# Side-chain substitutions in a minibinder against a NifU family protein

The target was a NifU family protein from Chloroflexota, possibly a single domain of it. Its site was a largely helical surface mixing hydrophobic and polar side chains.

Target sequence: MNDLYERVDKALDEIRPYIHSHAGDVNIVDVSEDGVVKIQMVGTCHGCPMSMLTLRLGIERILIDKVEGVTSVISIRPDEIDFDEIESPNAATS

Starting 86-residue minibinder: SKKEKKKIFKKLMKRYEKKLDKLEKKLKKEGKPRYKLAIFMVDVAKRAARVMGEEYPDMIAAMSEKEMEKMLDRHVDFVRSFAHPQ

A model of the two together, with the target as the first chain:
Amino acid sequence: MNDLYERVDKALDEIRPYIHSHAGDVNIVDVSEDGVVKIQMVGTCHGCPMSMLTLRLGIERILIDKVEGVTSVISIRPDEIDFDEIESPNAATS
Amino acid sequence: SKKEKKKIFKKLMKRYEKKLDKLEKKLKKEGKPRYKLAIFMVDVAKRAARVMGEEYPDMIAAMSEKEMEKMLDRHVDFVRSFAHPQ
């Protein structure tokens, strides 16, 4: 049972209305036992890269500050206008 | 040029930060509990602008001054919206 997942999901509910109002959403991809949370922002956020970055950074801060057990947050973006789509491009070469 | 675009962005960031400081001051003065998230997001938004300039310079270089200004102005409105949820 991964109750950390449930606590992360509950904390995201505080900001989901704002993400939804900008035609976006956030999904939890994975929550590891050592507190690494992978999230995925979906939608366009009205095509504003600054708003997307602000939401991402806000979510990271909320999760780290408010959810006991979260040590880091990784944002996985679907291929929109995004530079960090590939999880391990350089790891494949090493 | 990237050098010219970096200069323009730095100038616009100064104005943007002043607008966010003004918004934060207004929200803190009114002091309503529902403004707590918006005030939190002002600090996040200032950090996001710094990250944009430092970590995404190619994106900034691809933008005109008008596009940069419009992006930053829309972003002030975006942050304000956290005080007035739908």

All structures and binding effects described here were predicted by a model, and none is an experimental finding. Each variant was built on the current lead and compared with it. Residues belong to the binder unless marked as the target's.

## Outer contacts of helices 2 and 4

The first variant was F40Y+F78Y+F82Y. F40 in helix 2 lay against target R61 and I62. In helix 4, F78 met target H22, S51, T54 and L55, and F82 met target I15, Y18 and L55. The predicted outcome was a decline in binding. Y40 only grazed the target, and target I15 and L55 lost these aromatic partners, suggesting that hydroxyl groups suited the hydrophobic surfaces poorly.

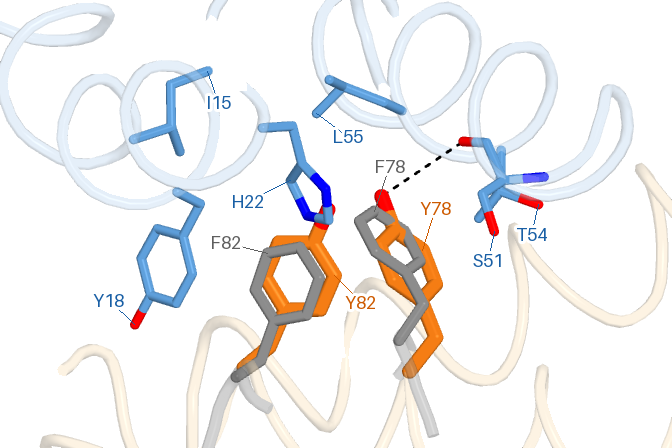
F78Y+F82Y near target I15, Y18, H22 and L55, with old side chains gray, new ones orange and target residues blue. Dashes in these pictures mark polar contacts in a single prediction; the description keeps to bonds found in a majority of the models.

F40W+R47N+A48E revisited F40 and changed R47, which brushed target L57, and A48, which rested on target L53 and T54. This variant was probably a far weaker binder than the starting design. It could not be placed reliably on the target; a charge in the snug position of A48 was one plausible cause.

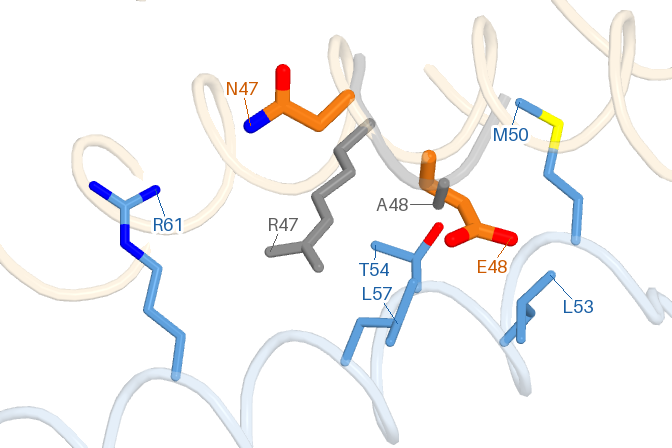
A48E+R47N beside target L53, T54, L57 and R61.

R50D+F78R replaced R50, which had no stable contact, and the ring near target H22 and L55. The model flagged an affinity gain, and this variant became the current lead. R78 kept contact with target H22 and hydrogen-bonded to target S51, while D50 remained unengaged. Arginine probably suited this polar spot, although the substitutions were not tested separately.

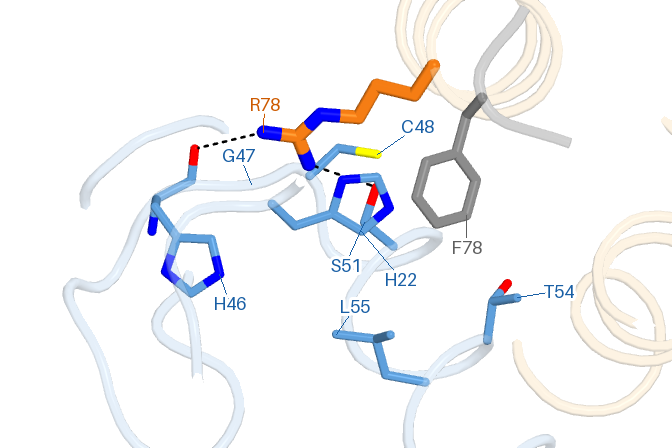
F78R among target H22, C48, S51 and L55.

## The central patch and its flanks

R47E+H75Q altered R47, close to the like-charged target R61, and H75, which touched target M50 and hydrogen-bonded to target S51 and T54. The expected result was a steep decline in binding. No dependable complex emerged, leaving the cause unexplained.

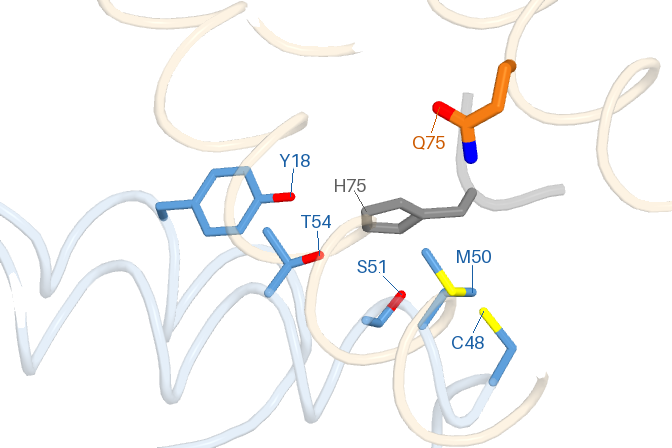
H75Q, laid onto the earlier design's pose, near target M50, S51 and T54.

V44M+R47E+L72F paired the same charge reversal with changes to V44, against target T54, L57 and G58, and L72, against target M50. The design was predicted to bind far more weakly than the current lead. Its position was uncertain, and either larger hydrophobic side chain might have crowded the interface.

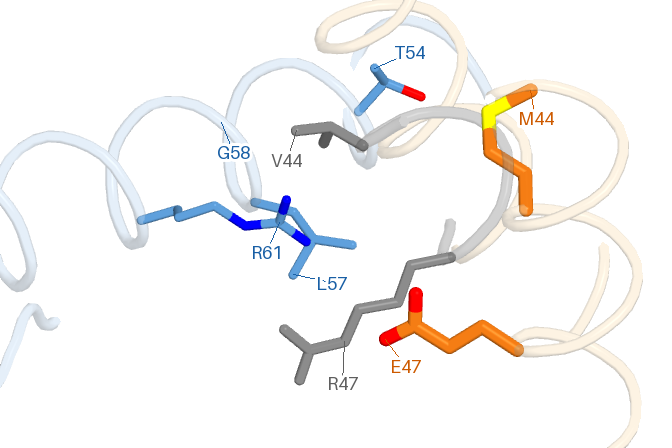
V44M+R47E, laid onto the earlier design's pose, near target T54, L57, G58 and R61.

L37K+M59R+M71A replaced L37, which contacted target E14, I15, P17 and Y18, M59 in helix 3, which met target P49, and M71, which covered target P49 and M50. The prediction flagged a large affinity loss. No credible binding arrangement was found, plausibly because hydrophobic contacts were sacrificed at both ends of the site.

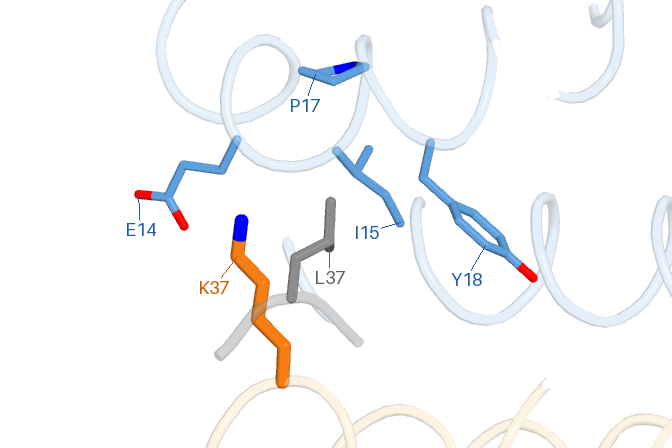
L37K beside target E14, I15, P17 and Y18.

L37F+F40R+D43E changed L37 again, along with F40, against target G58, R61 and I62, and D43, salt-bridged to target R61. Predicted binding fell sharply. F37 reached target I62 but left target E14 and P17. R40 paired with target D65 yet sat near the positive target R61, which E43 hardly reached. Repulsion and the lost bridge probably outweighed the new pairing.

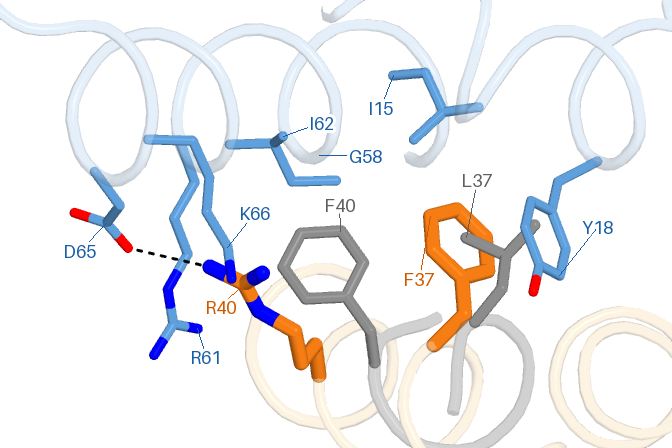
L37F+F40R near target I15, Y18, R61, I62 and D65.

F40I+A45K+F82V involved F40, the small A45, which skimmed target M50 and T54, and F82, now against target P17, Y18 and S21. This variant was probably a weaker binder. K45 hydrogen-bonded to target Y18 and H22, but I40 lost target G58 and V82 retained only target Y18. The smaller side chains apparently covered too little surface.

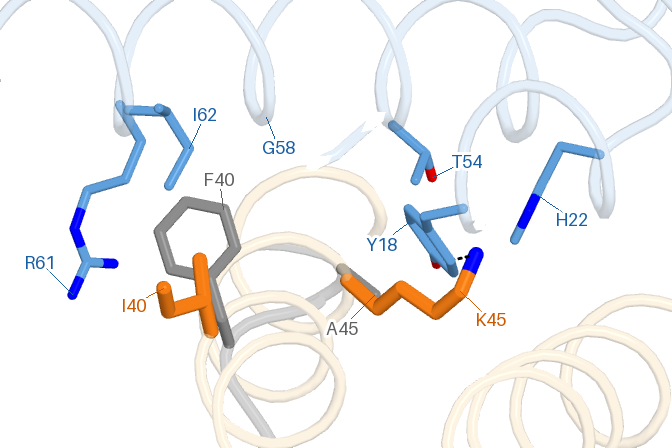
F40I+A45K near target Y18, H22, T54, R61 and I62.

M52L+Y56F changed M52, against target P49, M50 and L53, and loop residue Y56, loosely near target L53 and R56. The model indicated essentially unchanged affinity, and the current lead was retained. L52 lost target P49 while F56 met target F83, possibly an even trade.

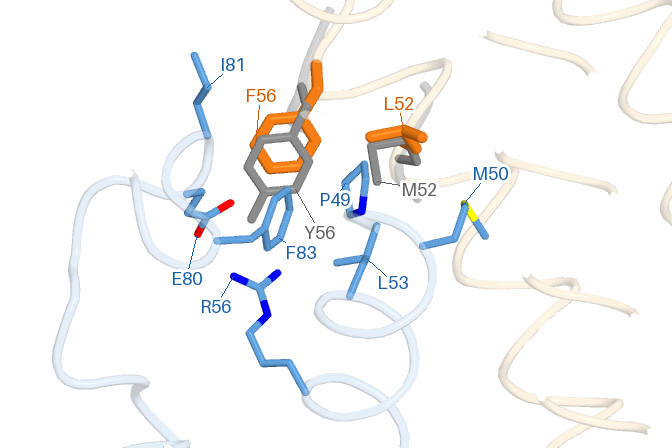
M52L+Y56F near target P49, M50, L53 and F83.

## The middle of helix 2 and its neighbors

V44M+R47E+G53L repeated the substitutions facing target L57 and R61 and replaced G53, which had no lasting contact. The predicted outcome was an improvement, making this the current lead. M44 exchanged target T54 for target R61, and E47 removed a like-charge pairing. L53 stayed off the target but may have stiffened helix 2. The earlier loss with V44M+R47E therefore reflected L72F, the absence of G53L, or both.

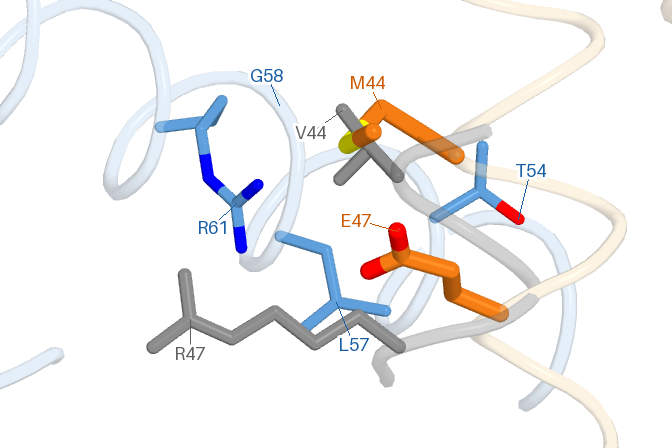
V44M+R47E beside target T54, L57, G58 and R61.

M44P+E47R+H75D altered M44, against target L57, G58 and R61, E47, lightly touching target L57 and R61, and H75, hydrogen-bonded to target T54. The variant was expected to bind more weakly. P44 kept the same partners, and D75 kept the hydrogen bond but lost target S51. Proline may have strained the helix, while aspartate put a charge beside hydrophobic target M50.

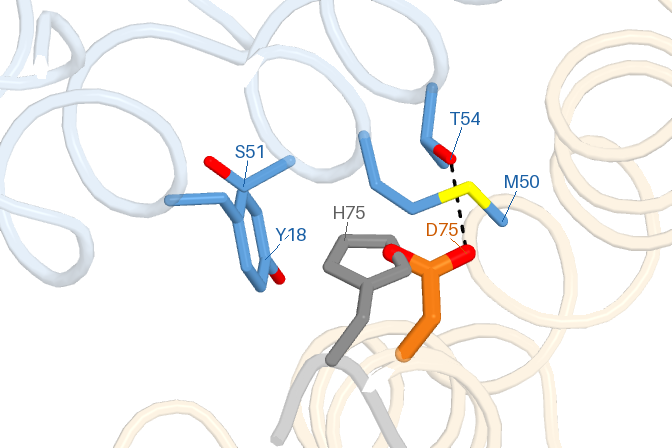
H75D near target Y18, M50, S51 and T54.

M52I+D58F changed the methionine over target P49, M50 and L53, plus D58 in helix 3, which lacked a steady partner. The prediction flagged no appreciable affinity change, so neither was kept. Like leucine, I52 held target M50 and L53, suggesting tolerance of different aliphatic shapes. F58 remained unengaged.

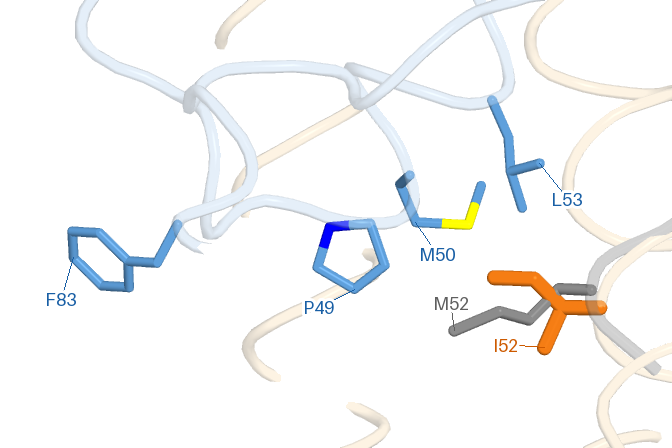
M52I near target P49, M50, L53 and F83.

A45K+V51L+R74F replaced A45, at the fringe of target M50 and T54, V51, against target L53 and L57, and R74, which had no regular contact. Computed binding declined steeply, and the complex could not be modelled with confidence. Both variants containing A45K had fared worse, hinting at limited room for lysine.

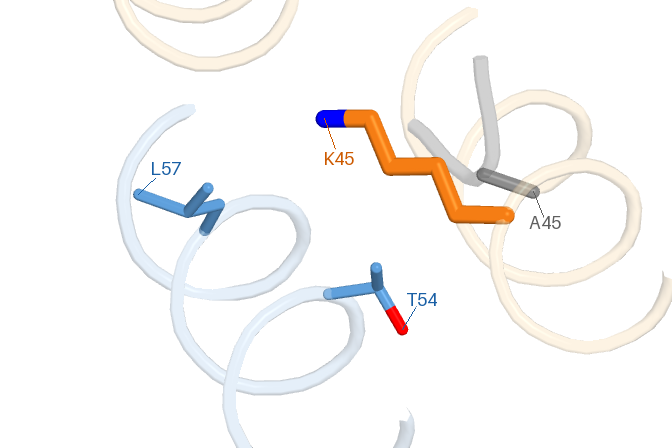
A45K beside target T54 and L57.

## Helix 4 and the surface around target Y18

Y35S+H75Q changed Y35 in helix 2, which made no persistent contact, and H75, against target M50, S51 and T54. This design was probably a stronger binder and became the current lead. Q75 gave up target T54 but hydrogen-bonded to target Y18 and the backbone of target S51; S35 stayed unengaged. The neutral amide seemed to link two parts of the site. Its earlier poor showing alongside R47E suggested that the surrounding sequence mattered.

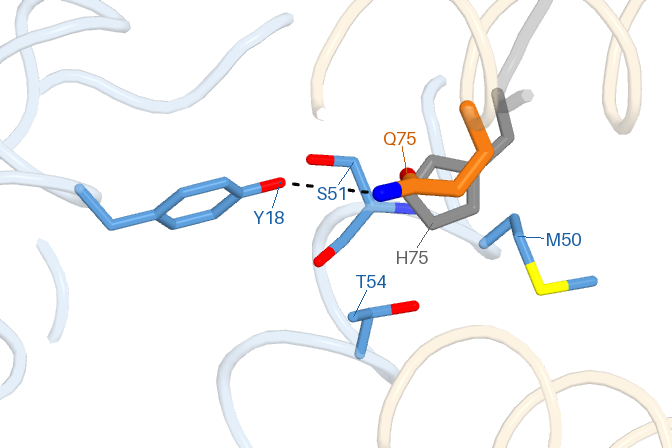
H75Q among target Y18, M50, S51 and T54.

M71G+F82L reduced the side chains covering target P49 and M50 and target P17, Y18 and S21, respectively. The model flagged a large affinity loss. G71 scarcely reached target M50, L82 kept only target Y18, and Q75 lost its bond to target S51. Reduced packing and a more flexible helix 4 were likely contributors.

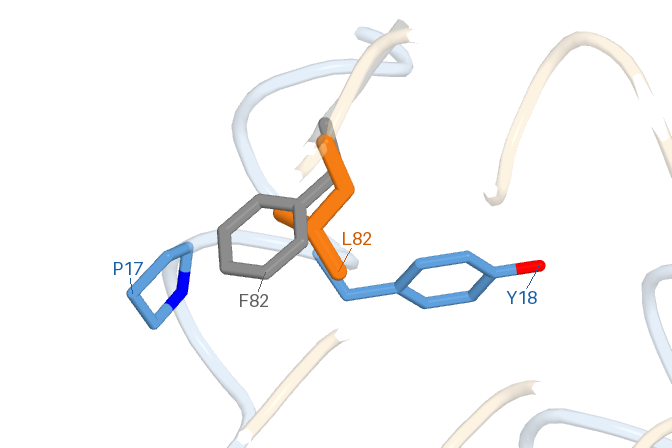
F82L near target P17 and Y18, with the old binder laid onto the new pose.

Q75E+R78F replaced the linking glutamine and R78, which touched target H22 and S51 and bonded to that histidine through its own backbone. The predicted outcome was a large decline. F78 reached target T54 and L55 but lost the backbone bond, and E75 bonded to target S51 and T54 while losing target Y18. L37 also lost much of its contact, so the local gains may have come with a less favorable overall fit.

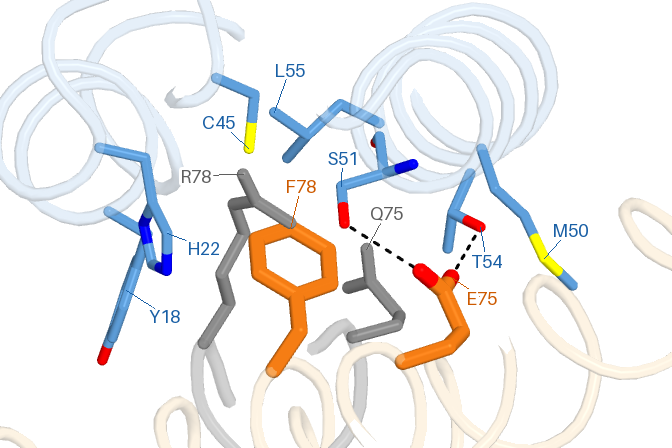
R78F+Q75E among target Y18, H22, M50, S51, T54 and L55.

R78E+V79F reversed the charge beside target H22 and S51 and enlarged V79, which grazed target Y18. This variant was probably a weaker binder. E78 hydrogen-bonded to target H22 and S51, and F79 lay against target Y18, but Q75 lost its bond to that tyrosine. The added ring may have disturbed this link.

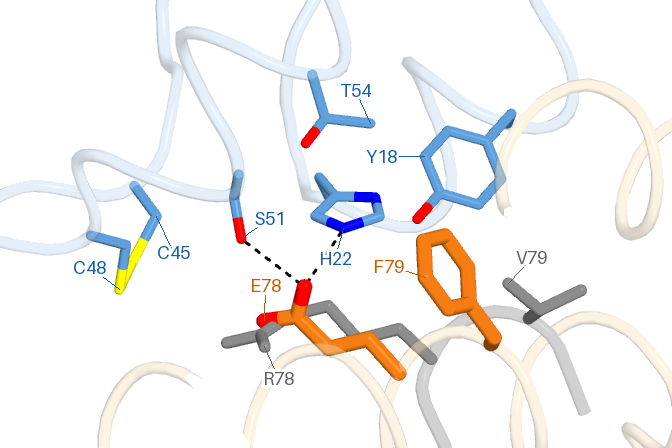
R78E+V79F near target Y18, H22, S51 and T54.

## The interface as a whole

The best design carried Y35S+V44M+R47E+R50D+G53L+H75Q+F78R. It was predicted to bind far better than the starting design, with a confidently modelled interface in which E47 formed a salt bridge with target R61.

Final sequence: SKKEKKKIFKKLMKRYEKKLDKLEKKLKKEGKPRSKLAIFMVDMAKEAADVMLEEYPDMIAAMSEKEMEKMLDRQVDRVRSFAHPQ

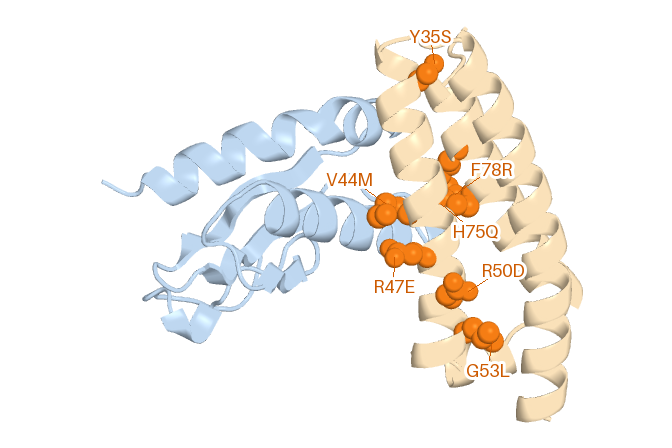
The final complex, with the target pale blue, the binder pale orange and side chains that differ from the start as orange spheres.

The predictions favored a broad hydrophobic face: L37, M41 and F82 around target Y18; F40 and M44 around target G58 and R61; A48 and V51 on target L53; and M59 and M71 on target P49. Position 52 accepted methionine, leucine or isoleucine. The preferred polar partners were an acid at 47 for target R61, a neutral amide at 75 for target Y18 and S51, and arginine at 78 for target H22.

Because substitutions came in groups, individual effects remained inferences. On that basis, the predictions argued against replacing F40 or F82, shrinking M71, putting proline at 44, enlarging 72 or 79, or introducing charge at 37, 45, 48 or 75.